# Designing an antibody Fv against a Miltoncostaea universal stress protein

This site on a universal stress protein from Miltoncostaea sets acidic side chains right beside nonpolar and aromatic ones. A binder has to cover the greasy surface without leaving the neighbouring carboxylates stripped of water and short of partners.

Target sequence: MTTAYHHIACCLDDSDAARRALEEARRLRAIGEGRLSLVHVAQFPLPYAIGFGAPQPNPADLLDAARGWLEETAADVPEASPVLLEGYPPAETCAWAADNAVDLIICAAHRSLPQRLALGSFAHYMVNHAPCPVLVLRARPQAEGRR

Starting Fv: VH: QVQLVQSGAEVKKPGSSVKVSCKASGGNIGLLAISWVRQAPGQGLEWMGWIRSNKGEINYAQKFQGRVIITADESSNTAYMELNSLKSEDTAVYYCAKMRMSYYLRDDDPTPSALAIWGQGTMVTVSS VL: DIVLTQTPLSLPVSLGDQASISCRSSQSLLDRYGLNSLHWYLQKPGQSPKLLIYKGFIQASGVPDRFSGSGSGTDFTLKISRVEAEDLGVYFCSQTTESGIVTFGAGTKLELK

The two are predicted to dock like this:
Amino acid sequence: MTTAYHHIACCLDDSDAARRALEEARRLRAIGEGRLSLVHVAQFPLPYAIGFGAPQPNPADLLDAARGWLEETAADVPEASPVLLEGYPPAETCAWAADNAVDLIICAAHRSLPQRLALGSFAHYMVNHAPCPVLVLRARPQAEGRR
Amino acid sequence: QVQLVQSGAEVKKPGSSVKVSCKASGGNIGLLAISWVRQAPGQGLEWMGWIRSNKGEINYAQKFQGRVIITADESSNTAYMELNSLKSEDTAVYYCAKMRMSYYLRDDDPTPSALAIWGQGTMVTVSS
Amino acid sequence: DIVLTQTPLSLPVSLGDQASISCRSSQSLLDRYGLNSLHWYLQKPGQSPKLLIYKGFIQASGVPDRFSGSGSGTDFTLKISRVEAEDLGVYFCSQTTESGIVTFGAGTKLELK
């Protein structure tokens, strides 16, 4: 028996890994014709700004740029709704998912890092804290023999 | 989406108590941070307190300390605000609202912020 | 005790005008992360308040782009670039402490001339 999802959240950034996650989210959403949300979290506070005390870019301009990127990206996915959040990305994603009855989160195992770790920090947080099932997509390097 | 639906209007005598309910849908009341706010006719907004029951966190505005009891019941998915020793000055619309909890650093406790989602309000009239 | 002072208390406008509402705090609202714990709400007649802007500048979901927030520390401004009829009502600023204690400003009524 195939279970259809009512609300899928796809974790989106500008990486190639996120594009693969989006393709899978679209296929799974099509099965049940449920909601698809493209979730992007603009990271606040900016990591390089916390420890230095230097003048920062206008936070509103940073969020406007993130919104523009997300809207351009979502334009090719008419069945999905873009969602812009701000804060610590995996925690804000989990909180949003809980508030919106998300029943599947889809994310990449790594954003674009080398494969020295089984999971990147985002995916690691998601599998430990998400309020629903998480589908983590991995790259399958031929030389490592992974499935 | 989280939605908050409150109990109906009430008329009370001075000296009595009122218990207003706030039922959540699209979320688990135990995981939500719920504030209570009142508004006397023609007046501004007055915060009364908040609860986040899964963490055992309850805070009351000093003005209402000793008169207000805020609780949550996960089995009915409902938050409650009870106000005792009612006076005519307690005539107001009472709102529940979900607070946005912001997460900025890994493993930090979340920071409460804005009242993001509001119930429809409950009119409580205190008259002889 | 944090006090929020809104000005003006009443703001008559014509549709299409730009409007600005000020909120001044008795204490700095800058939190430990460098963001301001200052929020803006609109209450239309007979309705519950609705969140417009949080953390000084961040638009809540579904809020039109004509609403913007600015300021830091003690002085904050809400701007409406072109007032529409649906924007009429009372605007409140609020602050939230790290322990969740909330204070509201007295409100600014946006009304037609």
């Amino acid at each position: 028996m195939t279970t259809a999802y009512h609300h899928i959240a796809c974790c989106l950034d500008d990486s190639d890994a996120a594009r693969r996650a989006l393709e899978e989210a679209r296929r799974l959403r099509a099965i049940g014709e449920g909601r698809l949300s493209l979730v992007h979290v603009a990271q606040f506070p900016l990591p390089y700004a916390i420890g230095f005390g230097a003048p920062q870019p206008n936070p509103a301009d940073l969020l406007d740029a993130a919104r523009g990127w997300l809207e351009e990206t979502a334009a090719d996915v008419p069945e999905a709704s873009p969602v812009l959040l701000e804060g610590y990305p995996p925690a804000e994603t989990c909180a949003w998912a809980a508030d919106n009855a998300v029943d599947l989160i889809i994310c990449a195992a790594h954003r674009s890092l080398p494969q020295r770790l089984a999971l990147g920090s985002f995916a690691h947080y998601m599998v430990n804290h998400a309020p629903c099932p998480v589908l983590v997509l991995r790259a399958r390097p031929q030389a490592e023999g992974r499935r | 989406q989280v939605q908050l639906v409150q109990s109906g209007a009430e008329v009370k005598k001075p000296g009595s108590s009122v218990k207003v309910s706030c039922k959540a849908s699209g979320g688990n009341i135990g995981l939500l941070a719920i504030s209570w706010v009142r508004q006397a006719p023609g007046q501004g907004l007055e915060w009364m307190g908040w609860i986040r029951s899964n963490k055992g966190e309850i805070n009351y505005a000093q003005k209402f300390q000793g008169r207000v009891i805020i609780t949550a019941d996960e089995s009915s998915n409902t938050a409650y605000m009870e106000l005792n020793s009612l006076k005519s000055e307690d005539t107001a619309v009472y709102y529940c609202a979900k607070m946005r909890m912001s997460y900025y650093l890994r493993d930090d406790d979340p920071t409460p912020s804005a009242l993001a989602i509001w119930g429809q309000g409950t009119m409580v009239t205190v008259s002889s | 005790d944090i006090v929020l002072t809104q000005t003006p208390l009443s703001l008559p406008v014509s549709l299409g005008d730009q409007a600005s509402i000020s909120c001044r705090s008795s204490q700095s609202l800058l939190d430990r992360y460098g963001l301001n714990s200052l929020h803006w709400y609109l209450q239309k007649p007979g309705q519950s308040p609705k969140l417009l802007i949080y953390k000084g500048f961040i638009q809540a979901s579904g809020v039109p782009d004509r609403f913007s927030g600015s300021g830091s520390g003690t002085d904050f401004t809400l701007k409406i670039s072109r007032v529409e009829a649906e924007d009429l009502g009372v605007y409140f600023c609020s602050q939230t402490t790290e322990s969740g204690i909330v204070t509201f400003g007295a409100g600014t009524k946006l009304e037609l001339k």

All structures and binding outcomes here come from computation, and none has been measured. Residues are numbered sequentially along each chain, not by an antibody scheme. Binder residues are marked heavy or light, and each design is compared with the template, the best design so far.

At the start, heavy CDR-H3 meets the target's Tyr88 loop and the helix bearing Glu92. Light CDR-L2 covers the target's helical Pro59, Ala60 and Leu63, and both chains reach its Glu86, which sits on a strand.

## 1. Light Leu35→Phe

Light Leu35→Phe, in CDR-L1, is predicted to be beneficial. The leucine has no lasting contact, whereas the phenylalanine lies against target Phe44, Pro59 and Glu86. The larger ring probably fills space that leucine cannot reach. Heavy Leu105 also gains contact with target Pro45, and this design becomes the template.

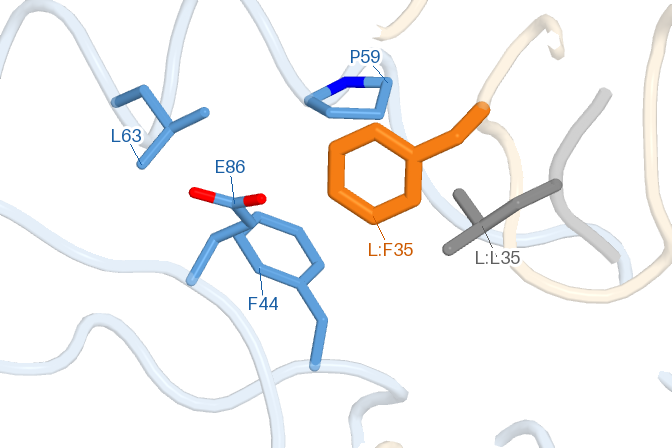
Light Leu35→Phe, with the old side chain in gray, the new one in orange, and target Phe44, Pro59, Leu63 and Glu86 in blue. The close-ups each come from a single predicted structure, whose polar contacts are dashed; some don't hold up in repeat predictions, and the text doesn't count them.

## 2. Heavy Arg100→Phe

Heavy Arg100→Phe is expected to hurt binding badly. In the template, this CDR-H3 arginine forms salt bridges with target Glu86 and Glu92. The variant cannot be placed reliably, plausibly because an uncharged ring leaves those carboxylates without their partner. The template stands.

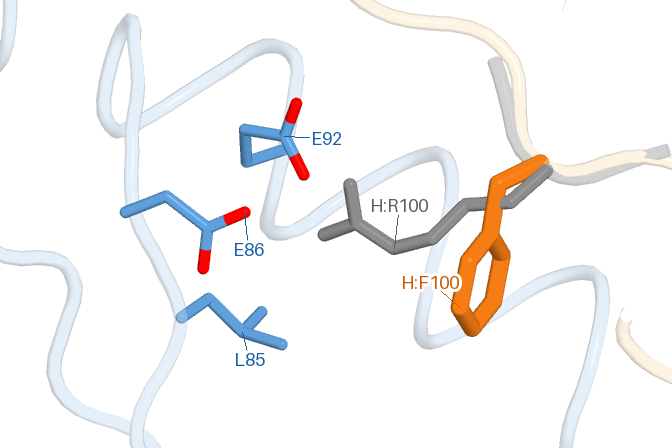
Heavy Arg100→Phe laid onto the template's pose, near target Leu85, Glu86 and Glu92.

## 3. Heavy Arg106→Leu / light Phe35→Tyr

Together, heavy Arg106→Leu / light Phe35→Tyr are predicted to diminish binding sharply. Heavy Arg106 rests on target Tyr88 in the template, and light Phe35 on target Phe44, Pro59 and Glu86. No dependable complex emerges. Leucine may suit the tyrosine ring less well, or the added hydroxyl may crowd a snug space; the effects cannot be separated, and both replacements are dropped.

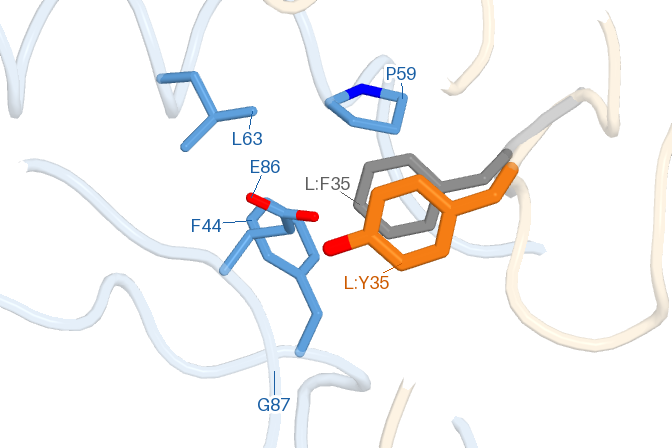
Light Phe35→Tyr laid onto the template's pose, among target Phe44, Pro59, Leu63, Glu86 and Gly87.

## 4. Heavy Arg100→Tyr / light Tyr33→Gln

The pair heavy Arg100→Tyr / light Tyr33→Gln is predicted to be strongly deleterious. It removes the charge facing target Glu86 and Glu92, along with the CDR-L1 ring on target Pro45, and the binding mode becomes uncertain. Given design 2, losing the arginine could be enough, so little is learned about light position 33. Neither replacement is kept.

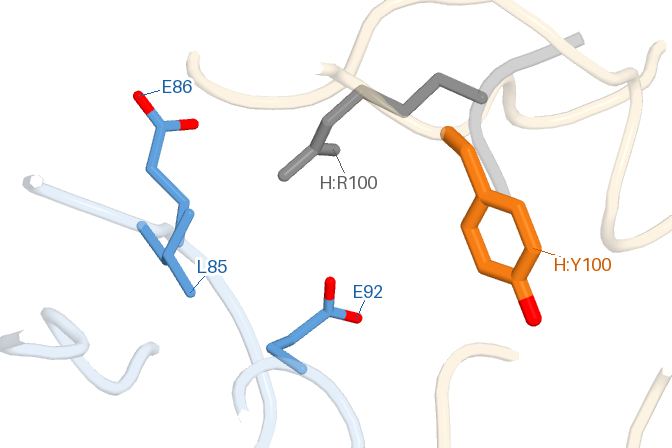
Heavy Arg100→Tyr beside target Leu85, Glu86 and Glu92.

## 5. Light Ile58→Arg

Light Ile58→Arg is expected to hurt considerably. The CDR-L2 isoleucine nestles against target Leu63 and Glu86, while the arginine variant has no well-defined position on the target. Despite the nearby acid, this spot seems to call for compact nonpolar packing, so isoleucine stays.

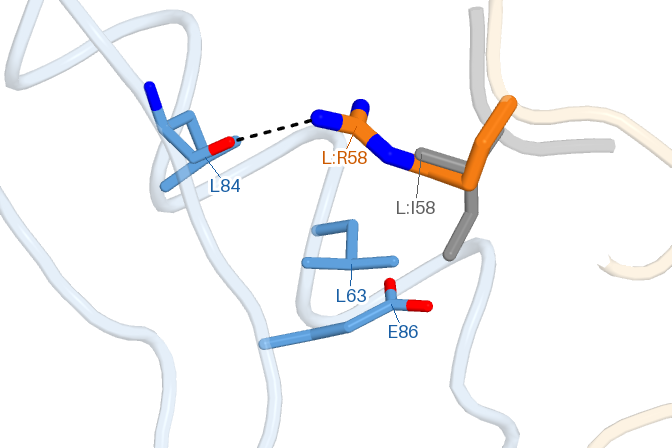
Light Ile58→Arg with target Leu63, Leu84 and Glu86.

## 6. Heavy Ser102→Tyr / heavy Tyr103→Lys

A large loss of binding is predicted for heavy Ser102→Tyr / heavy Tyr103→Lys. In the template's CDR-H3, Ser102 only grazes target Glu92. Heavy Tyr103 lies along target Ala91, Glu92 and Ala95, with backbone hydrogen bonds to target Tyr88 and Glu92. The variant yields no trustworthy complex and is discarded. Lysine may cover the alanines poorly, or the new tyrosine may lack room.

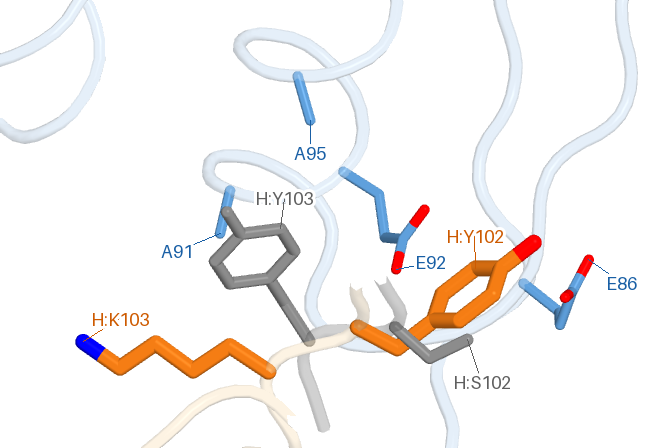
Heavy Ser102→Tyr / heavy Tyr103→Lys laid onto the template's pose, by target Glu86, Ala91, Glu92 and Ala95.

## 7. Heavy Tyr104→Ile / light Phe35→Leu

Heavy Tyr104→Ile / light Phe35→Leu is predicted to diminish binding greatly. The rings that meet target Pro45 and the target's Phe44–Pro59 patch both go, and the arrangement of the complex is left in doubt. The starting Fv docks with light Leu35, which casts suspicion on heavy Ile104: a branched side chain may fit proline less well or reshape CDR-H3. The template is unchanged.

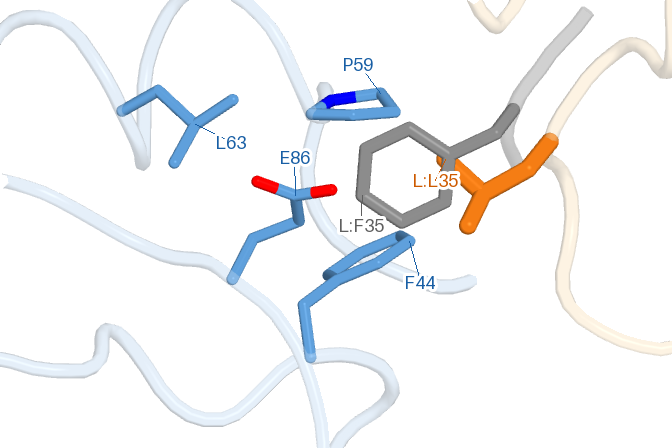
Light Phe35→Leu with target Phe44, Pro59, Leu63 and Glu86.

## 8. Heavy Arg52→Phe / heavy Ser53→Pro / heavy Pro110→Gly

Heavy Arg52→Phe / heavy Ser53→Pro / heavy Pro110→Gly is predicted to boost binding. None of these positions, in CDR-H2 and CDR-H3, holds a contact before or after. Elsewhere, heavy Arg106 gains a hydrogen bond to target Tyr88, and heavy Tyr103 stops packing against target Glu92. The contacts do not clearly explain the gain, though altered loop shape might. All three replacements enter the template, with none singled out for credit.

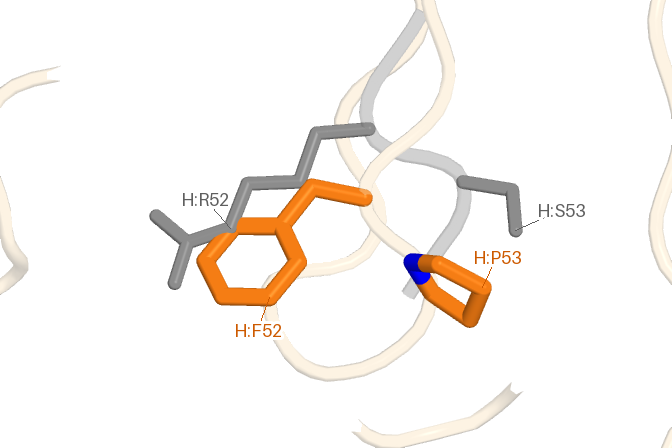
Heavy Arg52→Phe / heavy Ser53→Pro, with no target residue near enough to draw.

## 9. Heavy Lys98→Leu / light Tyr54→Arg

The combination heavy Lys98→Leu / light Tyr54→Arg is expected to help. At the base of CDR-H3, leucine still touches target Asp99 but gives up lysine's salt bridge. In the light framework, arginine turns a hydrogen bond with target Glu86 into a salt bridge. Meanwhile heavy Arg100 lets go of target Glu86, and heavy Val2 loses its backbone hydrogen bond to target Asp99. The new charge pair may outweigh these losses, although this design alone cannot show that. It becomes the template.

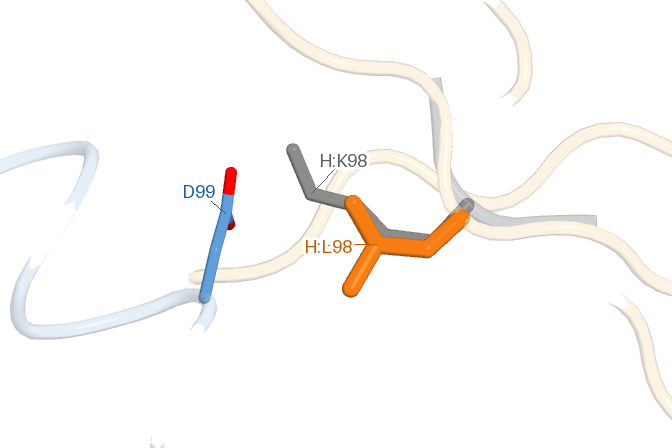
Heavy Lys98→Leu next to target Asp99.

## 10. Heavy Leu98→Lys

Reversing one replacement, heavy Leu98→Lys, is predicted to be neutral. Lysine keeps the packing on target Asp99 and restores the salt bridge, which perhaps only repays the cost of shedding water. This points to light Arg54 as the source of the gain in design 9. The template retains leucine.

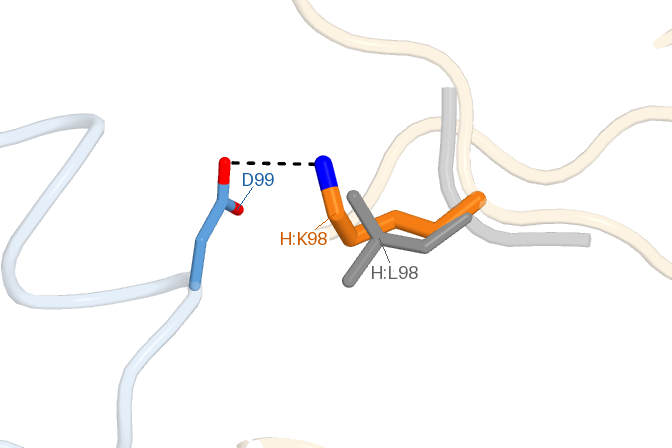
Heavy Leu98→Lys facing target Asp99.

## 11. Heavy Gly30→Ser / heavy Leu98→Lys

With heavy Gly30→Ser / heavy Leu98→Lys, predicted binding stays about level. Heavy position 30, in CDR-H1, makes no persistent contact with either residue. Lysine trades leucine's packing on target Asp99 for a salt bridge, and light Tyr33 picks up target Phe44. These shifts appear to matter little and are not carried forward.

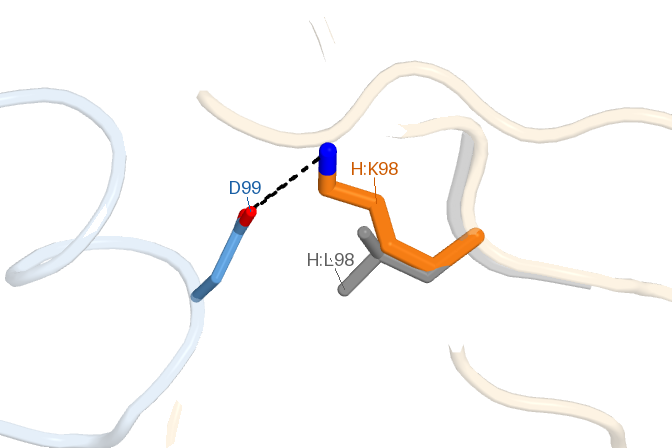
Heavy Leu98→Lys in this design, with target Asp99.

## 12. Light Phe57→Ile

Light Phe57→Ile is expected neither to help nor to hurt. Isoleucine keeps this CDR-L2 position on target Pro59 and Ala60 but loses target Leu63, while light Lys55 comes to rest against target Glu86. Nonpolar cover seems sufficient here, even without a ring. Phenylalanine remains in the template.

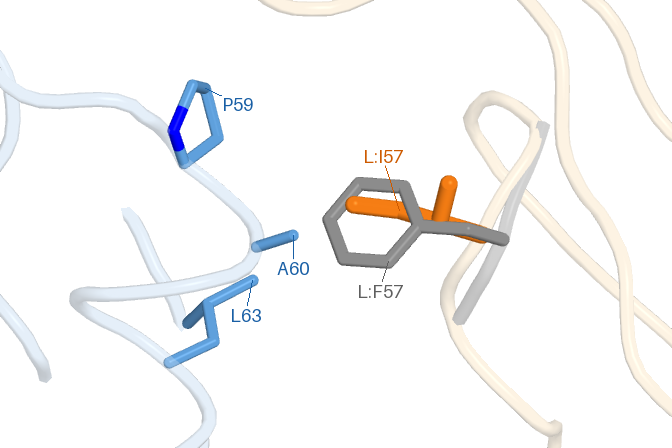
Light Phe57→Ile against target Pro59, Ala60 and Leu63.

## 13. Heavy Leu98→Lys / heavy Leu105→Ala / heavy Arg106→Ser

The predicted effect of heavy Leu98→Lys / heavy Leu105→Ala / heavy Arg106→Ser is neutral. Lysine again pairs with target Asp99. Alanine gives up leucine's contact with target Pro45 and just brushes target Tyr88, which serine still touches in arginine's place.

New contacts may compensate: heavy Arg100 regains its salt bridge to target Glu86, heavy Tyr104 meets target Gly87, and light Lys55 leans on target Glu86. Arginine therefore looks dispensable at heavy 106 in this setting, so its lost charge is a doubtful explanation for design 3. The template stays.

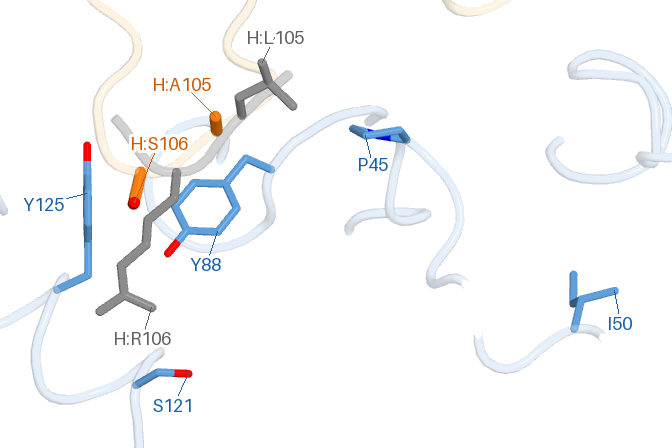
Heavy Leu105→Ala / heavy Arg106→Ser with target Pro45, Ile50, Tyr88, Ser121 and Tyr125.

## 14. Light Arg54→Val

Light Arg54→Val is predicted to be severely deleterious. The salt bridge to target Glu86 is removed, and no convincing complex forms in the model. Tyrosine and arginine can both reach that carboxylate and donate a hydrogen bond, whereas valine can do neither, which likely accounts for the loss. Arginine is retained.

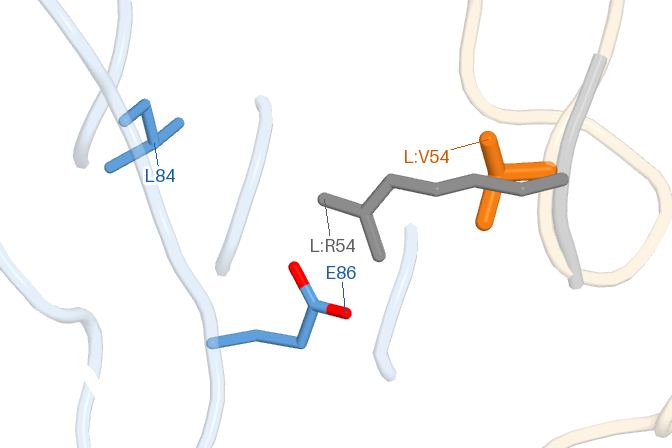
Light Arg54→Val laid onto the template's pose, near target Leu84 and Glu86.

## 15. Heavy Asn54→Asp / heavy Leu98→Lys

Heavy Asn54→Asp / heavy Leu98→Lys is expected to leave binding much as it is. The CDR-H2 position has no stable contact as either amide or acid, and lysine again swaps packing for a salt bridge with target Asp99, to no evident benefit. Neither replacement is adopted.

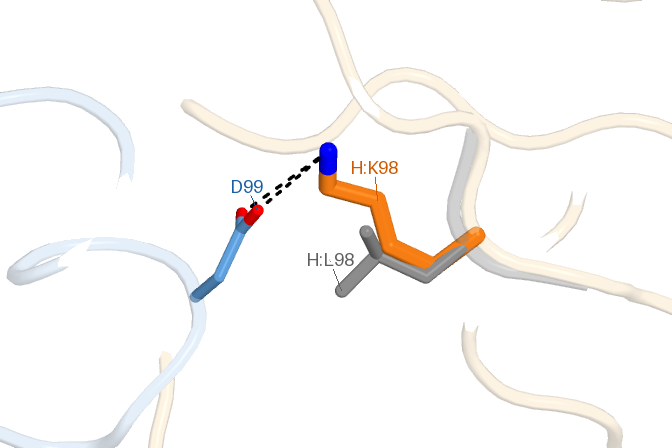
Heavy Leu98→Lys in this design, alongside target Asp99.

## The best design

Design 9 is the best overall, with a confidently modelled interface and far better predicted binding than the start. It carries light Leu35→Phe / light Tyr54→Arg / heavy Arg52→Phe / heavy Ser53→Pro / heavy Lys98→Leu / heavy Pro110→Gly.

Its sequence: VH: QVQLVQSGAEVKKPGSSVKVSCKASGGNIGLLAISWVRQAPGQGLEWMGWIFPNKGEINYAQKFQGRVIITADESSNTAYMELNSLKSEDTAVYYCALMRMSYYLRDDDGTPSALAIWGQGTMVTVSS VL: DIVLTQTPLSLPVSLGDQASISCRSSQSLLDRYGFNSLHWYLQKPGQSPKLLIRKGFIQASGVPDRFSGSGSGTDFTLKISRVEAEDLGVYFCSQTTESGIVTFGAGTKLELK

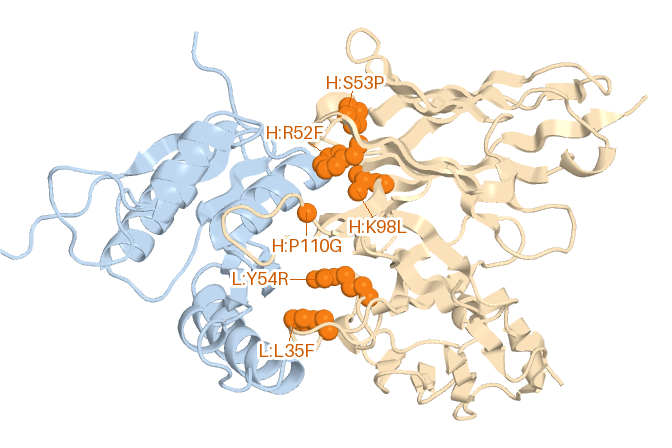
The whole final complex, with the target in pale blue, the binder in pale orange and side chains that differ from the start as orange spheres.

## What this target wants

The predictions favor positive partners for the target's glutamates: light Arg54 for Glu86, joined in the best design by light Lys55, and heavy Arg100 for Glu92. Target Asp99 is less demanding, accepting leucine or lysine at heavy 98.

Beside these charges, they favor nonpolar cover. That means phenylalanine at light 35 against target Phe44 and Pro59, phenylalanine or isoleucine at light 57 over target Pro59 and Ala60, and isoleucine at light 58 on target Leu63. Heavy Tyr103 and Tyr104 appear worth keeping, though each is tested only alongside another replacement. Smaller side chains at heavy 105 and 106 are tolerated in the one combination tried, and the loop changes of design 8 are best kept as a set.

The predictions argue against an aromatic ring at heavy 100, a short nonpolar residue at light 54 and arginine at light 58. A nearby acid is not reason enough to put a charge where the binder covers nonpolar surface.